# Nanobody mutations against a Paenibacillus aceti S-layer homology domain-containing protein

Target sequence: MTREEMAVMLIRAYSLFIGEELNPAAATPFKDAGEIAPYARSFVDQAVDLGLLKGRGAVEFAPKSALTRAESAQVIVNLLGGLTH

Starting nanobody (VHH) sequence: QVQLQESGGGLVQAGGSLRLSCAASGRTLSGYSRGWFRQAPGKEREFVAAILGINGDTYDADSVKGRFAISRDNAKNTVYLQMNSLKPEDTAVYYCAAGVGRSSFGNPNNIKYWGQGTQVTVSS

Modelled complex:
């Protein structure tokens, strides 16, 4: 699963759980933003805005990269912690 | 229905400290980000600090950085604002707020729930 695909799934899960429409997030200023598929762009912006995903390094998102083991663990911990409390 | 209730405000000498609390009731705010705004007389409500509901990251306005610290107690559904090294320009009504994501705290119109406010007065 790529990071941009994960962003879509995380936002859909978050939205269903919280039961509200999400406002558009400000566009994130990643240098590789042009590599984000159009269907995923708003989801990536929202996932970063909520703290569900972070960039890689200072200026990149890496939308086509697979999640690392560390990233997957952190994503799951953040989602579970946020939605259960 | 959600209610946010601030407490801990009051009068304090410059250089002093206060801790504000914001308890949420009615329903849980799981997944919401929580924070504080303040409004001095004749000025617009301005952002002070926020804590993201998902990952606990915190953000502070430059004017309070190093002096104020936001924190939370999820078991009590309460957020706190520790205010140190207070200055007369910190005098304001402090409002707690709940919104979705960090960007909610960049525009007060995007805040979902507001508290009623607590007065903080810092005398010189």
């Amino acid at each position: 699963m790529t990071r941009e695909e994960m962003a879509v799934m995380l936002i859909r899960a978050y939205s269903l759980f919280i039961g509200e429409e999400l406002n558009p997030a400000a566009a994130t200023p990643f240098k590789d933003a042009g590599e984000i598929a159009p269907y995923a762009r708003s989801f990536v912006d929202q996932a970063v805005d909520l703290g569900l995903l972070k960039g890689r390094g200072a200026v990149e998102f890496a939308p086509k990269s697979a999640l690392t083991r560390a990233e997957s663990a952190q994503v799951i911990v953040n989602l579970l912690g946020g939605l259960t409390h | 229905q959600v209610q946010l209730q601030e407490s801990g405000g009051g009068l304090v000498q410059a250089g002093g400290s206060l801790r504000l609390s914001c308890a949420a009731s009615g329903r849980t705010l799981s997944g919401y980000s929580r924070g504080w705004f303040r409004q001095a007389p004749g000025k617009e409500r301005e952002f002070v600090a926020a804590i993201l509901g998902i990952n606990g990251d915190t953000y502070d306005a430059d004017s309070v950085k190093g002096r104020f610290a936001i924190s939370r107690d999820n078991a009590k559904n309460t957020v706190y604002l520790q205010m140190n090294s207070l200055k007369p320009e910190d005098t304001a009504v402090y409002y707690c707020a709940a919104g979705v994501g960090r960007s909610s705290f960049g525009n007060p119109n995007n805040i979902k729930y507001w508290g009623q406010g607590t007065q903080v007065t810092v005398s010189s």

The site on the target combined helical residues, including Tyr14, Ile18, Asp49, Leu50, Gly82 and Leu83, with loop residues Glu20 to Ala26, Gly51, Leu52 and His85. At the start, the nanobody's CDR1 lay against Tyr14, Ile18, Glu20 and the C-terminal end, CDR2 reached Gly51 and Gly82, and CDR3 met Tyr14, Glu20 and Asp49.

All structures and binding effects described here were predicted, and none was measured. Each step was compared with the parent sequence, meaning the best design up to that point. Numbering is sequential along each chain and follows no antibody scheme.

## 1. T28V

T28V in CDR1 left the modelled interface about as good as before. Neither threonine nor the similarly shaped valine made a lasting contact with the target, so the lost hydroxyl probably had little to contribute. The parent sequence was kept.

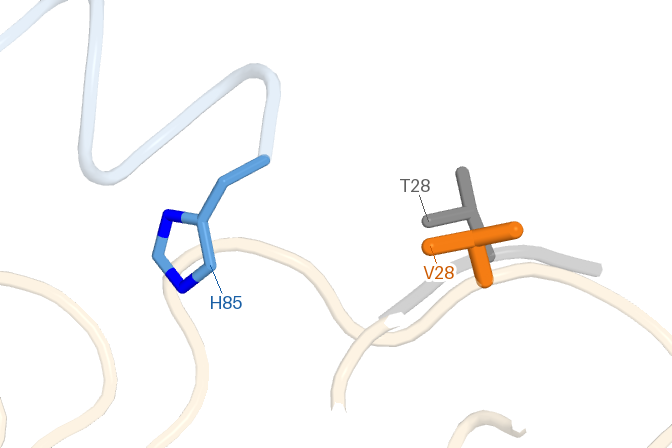
T28V near the target's His85, with the old side chain in gray, the new one in orange and target residues in blue. Each close-up shows one of several predicted models, with close polar atoms joined by dashes; only those that persist from model to model count as bonds in the text.

## 2. N110L

With N110L in CDR3, the modelled interface improved. Asparagine had only grazed the target's Asn23, whereas leucine rested against it. The binder's Ser103 and Ser104 gained hydrogen bonds to Asn23, and Val100 reached the target's Glu20, although Lys112 lost its salt bridge there. A closer fit along this loop may explain the gain. This became the parent sequence.

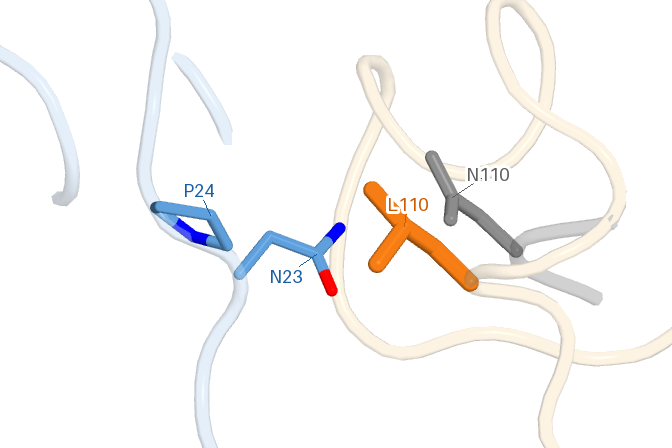
N110L beside the target's Asn23 and Pro24.

## 3. K112H

K112H in CDR3 made the nanobody less likely to bind, by the model, and was dropped. Lysine had lain along the target's Glu20 and hydrogen bonded to the Glu21 backbone. Histidine kept only the Glu20 contact, and the binder's Ser103 lost its bond to Asn23. A long, positive side chain probably suited this acidic stretch better.

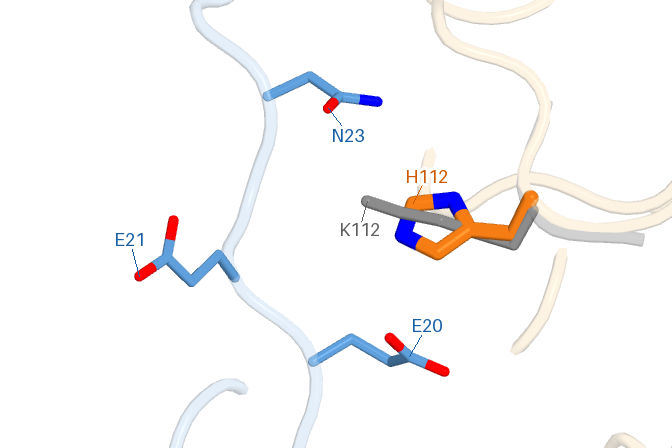
K112H with the target's Glu20, Glu21 and Asn23.

## 4. G31W, G101W, S104Y and Y113R

G31W in CDR1, together with G101W, S104Y and Y113R in CDR3, made binding far less likely, by the model. No reliable complex was predicted. In the parent sequence, which stayed, Gly31, Ser104 and Tyr113 had hydrogen bonded to the target's Tyr14, Asn23 and Glu20, respectively. Tryptophans in place of glycines may have crowded the interface, but no mutation could be singled out.

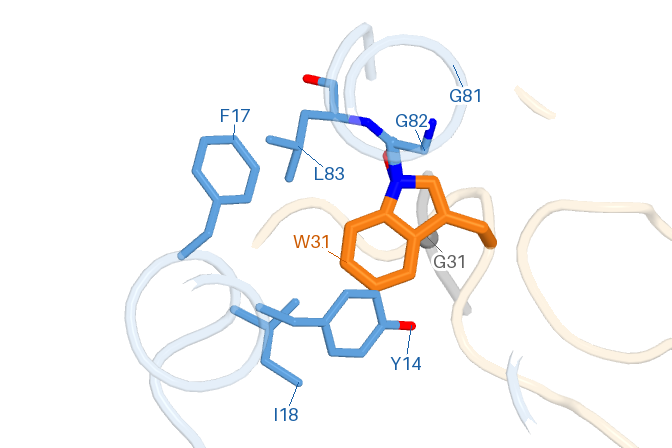
G31W among the target's Tyr14, Phe17, Ile18, Gly82 and Leu83.

## 5. G101D

The modelled interface deteriorated sharply with G101D in CDR3, and the mutation was discarded. Glycine had sat lightly against the target's Asn23, Asp49 and Leu50; with aspartate, the nanobody could not be placed reliably. Added bulk or lost backbone freedom could account for this, perhaps worsened by repulsion from Asp49.

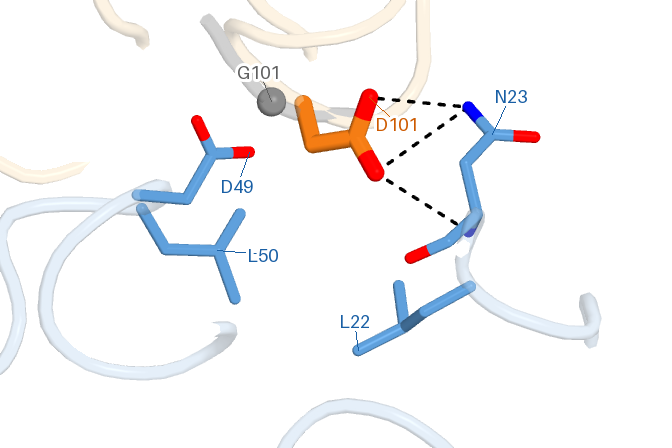
G101D near the target's Leu22, Asn23, Asp49 and Leu50.

## 6. N55D, G101H, R102T and S104I

Combining N55D in CDR2 with G101H, R102T and S104I in CDR3 left the design much less likely to bind, by the model, and it was set aside. Its position on the target was uncertain. Asn55 had hydrogen bonded to the target's Gly51 backbone, Arg102 to Asp49 through both backbones, and Ser104 to Asn23. Replacing Gly101 was again a plausible cause, though it was not isolated here.

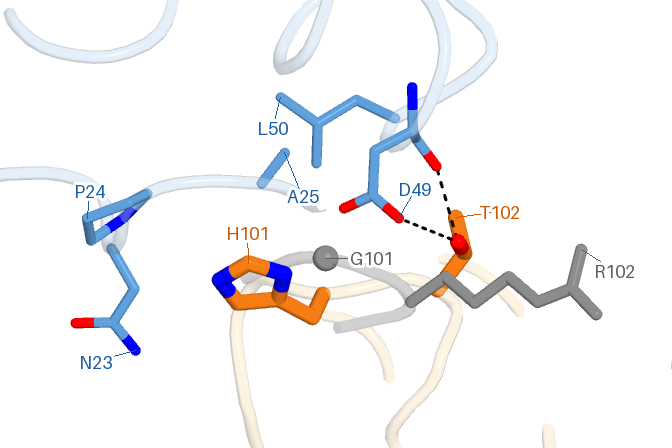
G101H and R102T beside the target's Asn23 to Ala25, Asp49 and Leu50.

## 7. S30T, Y32T, N55Y and S103A

S30T and Y32T in CDR1, N55Y in CDR2 and S103A in CDR3 together caused a large deterioration in the modelled interface. No dependable arrangement emerged, and the parent sequence stood. The original side chains had all made hydrogen bonds to the target: Ser30 to His85, Tyr32 to Glu20, Asn55 to Gly51, and Ser103 to Asn23 and Asp49. Disturbing all three loops at once may have been too much.

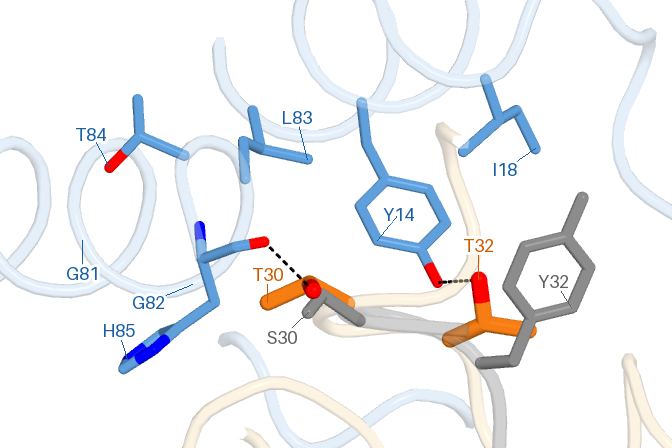
S30T and Y32T near the target's Tyr14, Ile18 and Gly81 to His85.

## 8. Y32V

By the model, Y32V in CDR1 was less likely to bind, so tyrosine stayed. Its ring had touched the target's Ile18 and Glu20 while it hydrogen bonded to Glu20. Valine still met Ile18 but had neither the reach nor the hydroxyl for the glutamate. A new contact between the binder's Tyr113 and Glu20 apparently did not compensate.

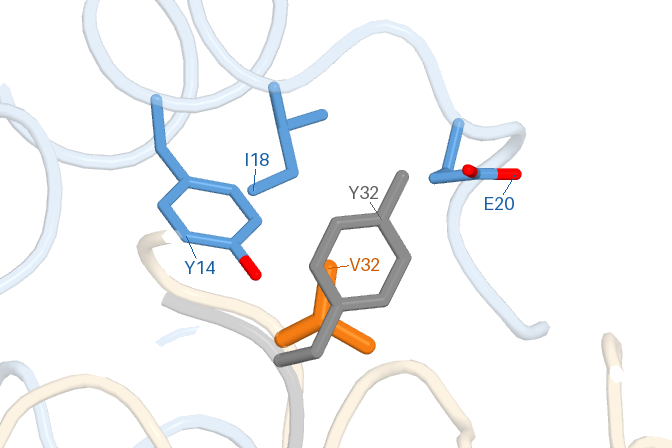
Y32V with the target's Tyr14, Ile18 and Glu20.

## 9. V100L

V100L in CDR3 improved the modelled interface and entered the parent sequence. Valine had touched the target's Glu20 and Leu22, while the longer leucine lay against Ile18 and Leu22, plausibly filling this hydrophobic patch better. The binder's framework Asn74 also gained a hydrogen bond to the target's His85, and Leu110 reached Pro24.

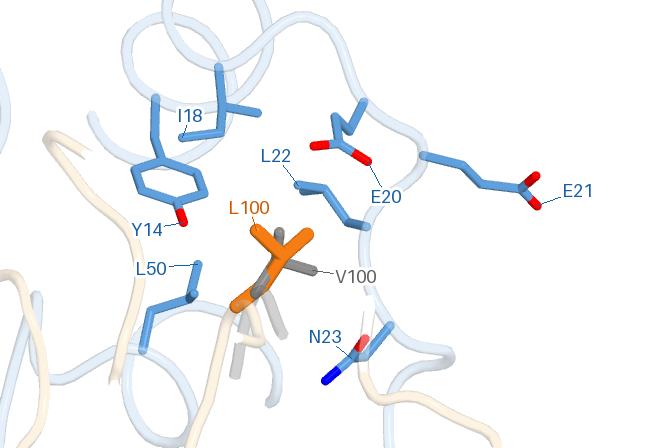
V100L among the target's Tyr14, Ile18, Glu20, Leu22 and Leu50.

## 10. S104R

Binding became less likely, by the model, with S104R in CDR3, which was not kept. Serine had hydrogen bonded to the target's Asn23, whereas arginine merely leaned on it. The binder's Lys112 regained a salt bridge with Glu20, but Tyr32 lost its close fit against that residue. A short hydrogen-bonding side chain seemed better suited to Asn23.

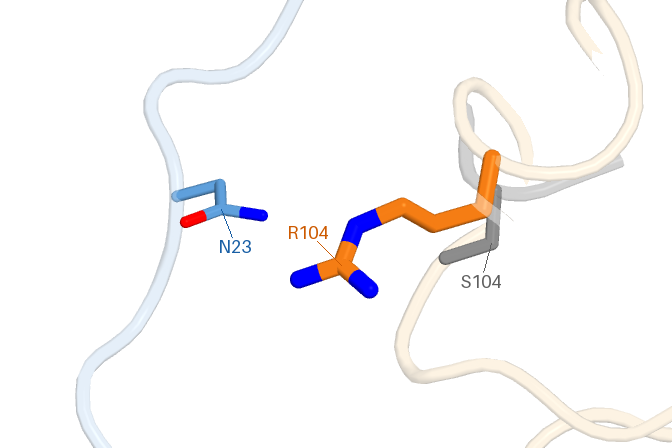
S104R beside the target's Asn23.

## 11. S30G, D57S, S104D and L110N

With S30G in CDR1, D57S in CDR2, and S104D and L110N in CDR3, the nanobody was more likely to bind, by the model. All four passed into the parent sequence.

Gly30 only brushed the target's Phe17 and Leu83, where serine had made firm contact, and Ser57 gave up aspartate's salt bridge with the target's Lys54. Asp104 preserved the hydrogen bond to Asn23, and the restored Asn110 added one through its backbone. The binder's Gly53 gained a backbone hydrogen bond to the target's His85, Ser103 exchanged its Asn23 bond for one to the Ala26 backbone, and Leu100 shifted from Ile18 to Glu20. The loops may have settled better overall, but no single mutation could be credited.

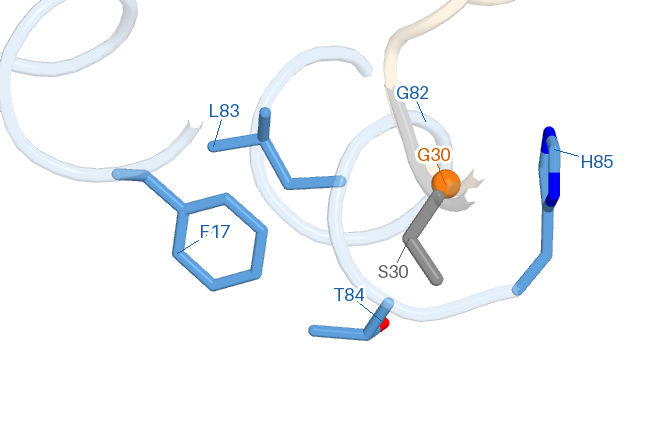
S30G near the target's Phe17 and Gly82 to His85.

## 12. G101R

G101R in CDR3 made the modelled interface deteriorate greatly and was rejected. Where glycine had skimmed the target's Asp49 and Leu50, arginine formed a salt bridge with Asp49, bonded to the Asn23 and Pro24 backbones, and touched Ala25 and Leu50. However, the binder's Gly53 lost His85, Ile54 lost Gly51, and Leu100 lost Glu20. Since both charges had now fared badly, the likelier problem was accommodating a side chain at all.

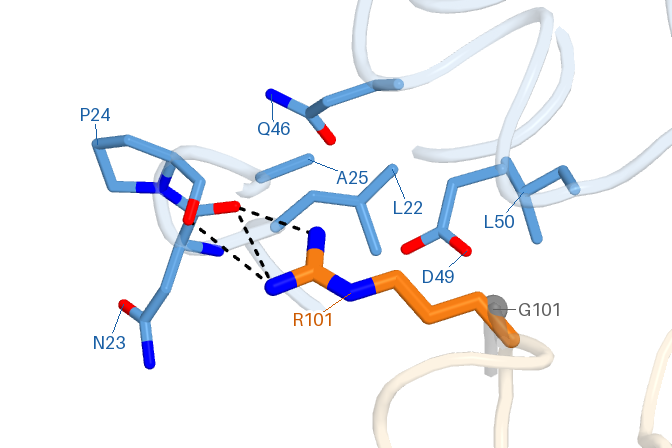
G101R among the target's Leu22 to Ala25, Gln46, Asp49 and Leu50.

## 13. Y32L

Y32L in CDR1 left the nanobody far less likely to bind, by the model, and tyrosine was retained. Leucine held neither the target's Ile18 nor Glu20, and the binder's Gly31 and Gly53 lost their backbone hydrogen bonds to Tyr14 and His85. As with valine, hydrophobicity alone seemed a poor substitute for a ring with a hydroxyl.

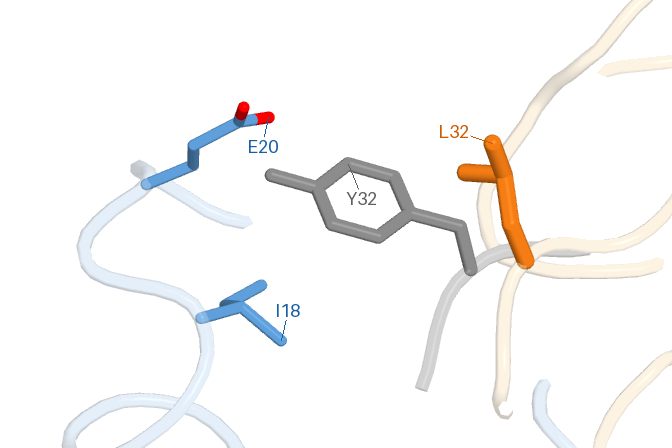
Y32L beside the target's Ile18 and Glu20.

## 14. Y32L, G53V, G101L and S103Y

The modelled interface deteriorated when Y32L in CDR1 was joined by G53V in CDR2 and G101L and S103Y in CDR3, so the parent sequence remained. Leu32 hardly reached the target's Ile18, Val53 traded the His85 bond for contact with Gly82, and Tyr103 lost serine's side-chain bonds to Ala26 and Asp49. Leu101 made broad contact, including with the target's Leu22 and Leu50. The setback was smaller than with Y32L alone, suggesting some compensation whose source was unclear.

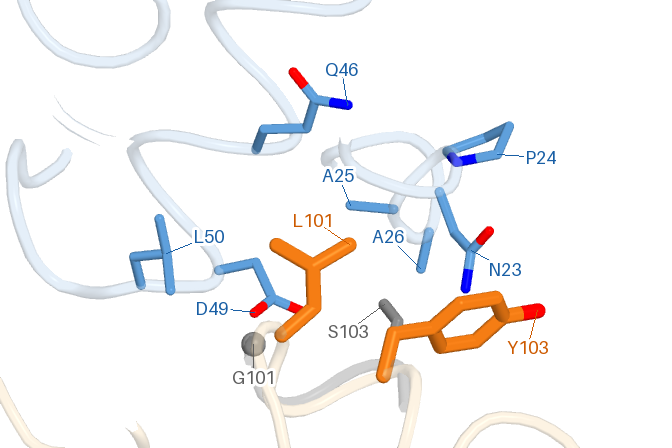
G101L and S103Y with the target's Asn23 to Ala26, Gln46, Asp49 and Leu50.

## 15. L100V

The reversion L100V in CDR3 was less likely to bind, by the model, and leucine stayed. Valine kept the target's Leu22 but touched Tyr14 in place of Glu20, while the binder's Ile54 lost Gly51 and Lys112 lost Glu20. In agreement with step 9, the longer side chain appeared to fit better.

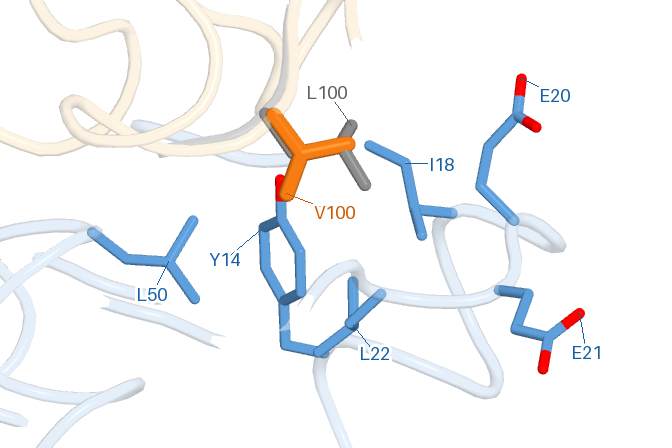
L100V among the target's Tyr14, Ile18, Glu20, Leu22 and Leu50.

## 16. G31I

A steep deterioration of the modelled interface followed G31I in CDR1, which was not adopted. Isoleucine kept the backbone bond to the target's Gly82 and pressed against Gly82 and Leu83, but lost glycine's bond to Tyr14. The binder's neighbouring Tyr32 came away from both Ile18 and Glu20, suggesting that the added bulk displaced the loop.

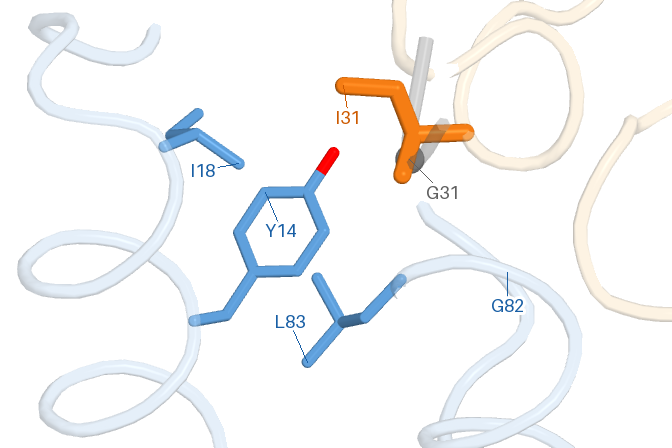
G31I between the target's Tyr14, Ile18, Gly82 and Leu83.

## 17. G31L, Y32L, G53W and L100R

G31L and Y32L in CDR1, with G53W in CDR2 and L100R in CDR3, made binding much less likely, by the model. Leu31 kept the bond to the target's Tyr14 but lost the one to Gly82, and neither Leu32 nor Trp53 held any stable contact. Arg100 formed a salt bridge with the target's Glu20 but left Leu22. Y32L had been very costly alone, so the others' shares were uncertain. The parent sequence was unchanged.

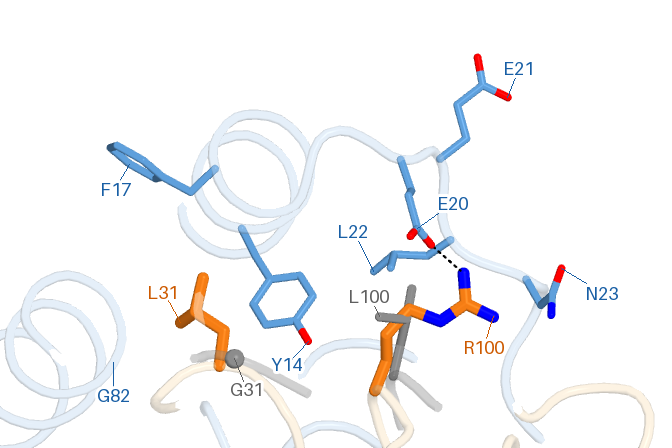
L100R and G31L near the target's Tyr14, Phe17, Glu20, Leu22 and Gly82.

## 18. G53H

With G53H in CDR2, the modelled interface deteriorated severely, and glycine was kept. Histidine touched and hydrogen bonded to the target's Gly82 but gave up the backbone bond to His85. The binder's Ile54 lost Tyr14, and Tyr32 loosened from Ile18 and Glu20. Valine and tryptophan variants had also lost the His85 bond, suggesting little room for a side chain.

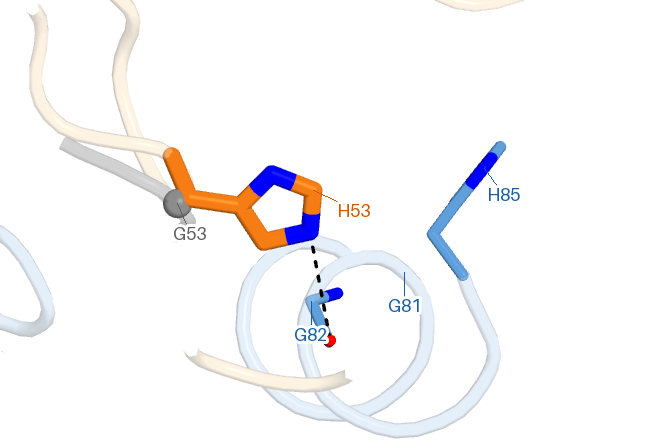
G53H beside the target's Gly81, Gly82 and His85.

## 19. G30S, L52M, L100V and D104S

By the model, G30S in CDR1, L52M in CDR2, and L100V and D104S in CDR3 gave a design far less likely to bind, which was discarded. Ser30 touched the target's Leu83 and bonded to His85, Val100 again swapped Glu20 for Tyr14, and Ser104 still bonded to Asn23. Met52 lost leucine's faint contact with the target's Asp49 to Gly51, while the binder's Gly53 lost His85, and Ile54 and Asn55 loosened from Gly51. The setback exceeded that of L100V alone, possibly because CDR2 had shifted.

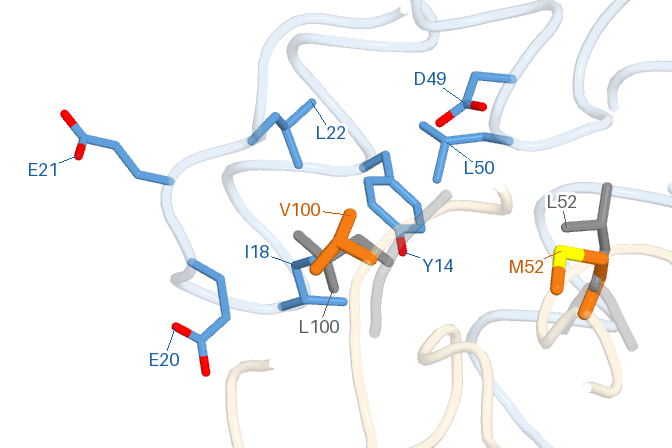
L100V and L52M with the target's Tyr14, Ile18, Glu20, Leu22, Asp49 and Leu50.

## What the predictions favoured

The best design came from step 11 and differed from the start by S30G, D57S, V100L and S104D. Its interface was predicted with confidence, and it was far more likely to bind than the starting nanobody, by the model.

Final sequence: QVQLQESGGGLVQAGGSLRLSCAASGRTLGGYSRGWFRQAPGKEREFVAAILGINGSTYDADSVKGRFAISRDNAKNTVYLQMNSLKPEDTAVYYCAAGLGRSDFGNPNNIKYWGQGTQVTVSS

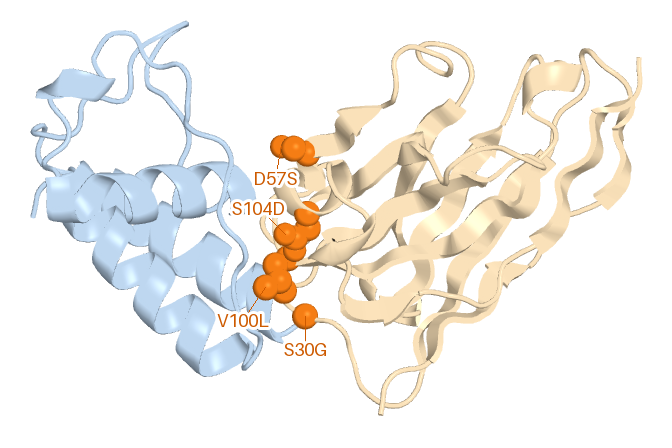
The final complex, with the target in pale blue, the binder in pale orange and side chains that differ from the start as orange spheres.

Around the target's Ile18, Glu20 and Leu22, the predictions favoured tyrosine at binder position 32, leucine over valine at 100, and lysine over histidine at 112. The binder's Arg27 and Tyr113 also engaged Glu20. Along the target's Asn23 to Ala26 and Asp49, the best design used short polar side chains at 103, 104 and 110, plus the backbone of Arg102, although leucine at 110 had helped earlier. The binder's Ile54 supplied hydrophobic contact with the target's Tyr14 and Leu52, Asn55 bonded to Gly51, and Asn74 touched His85.

The predictions also favoured glycine at binder positions 31, 53 and 101, probably because it let the loops approach closely. They argued against adding side chains there, replacing Tyr32 with an aliphatic residue, or putting arginine at 104. New contacts, even salt bridges, were a poor trade when the surrounding loops lost their hold on the target.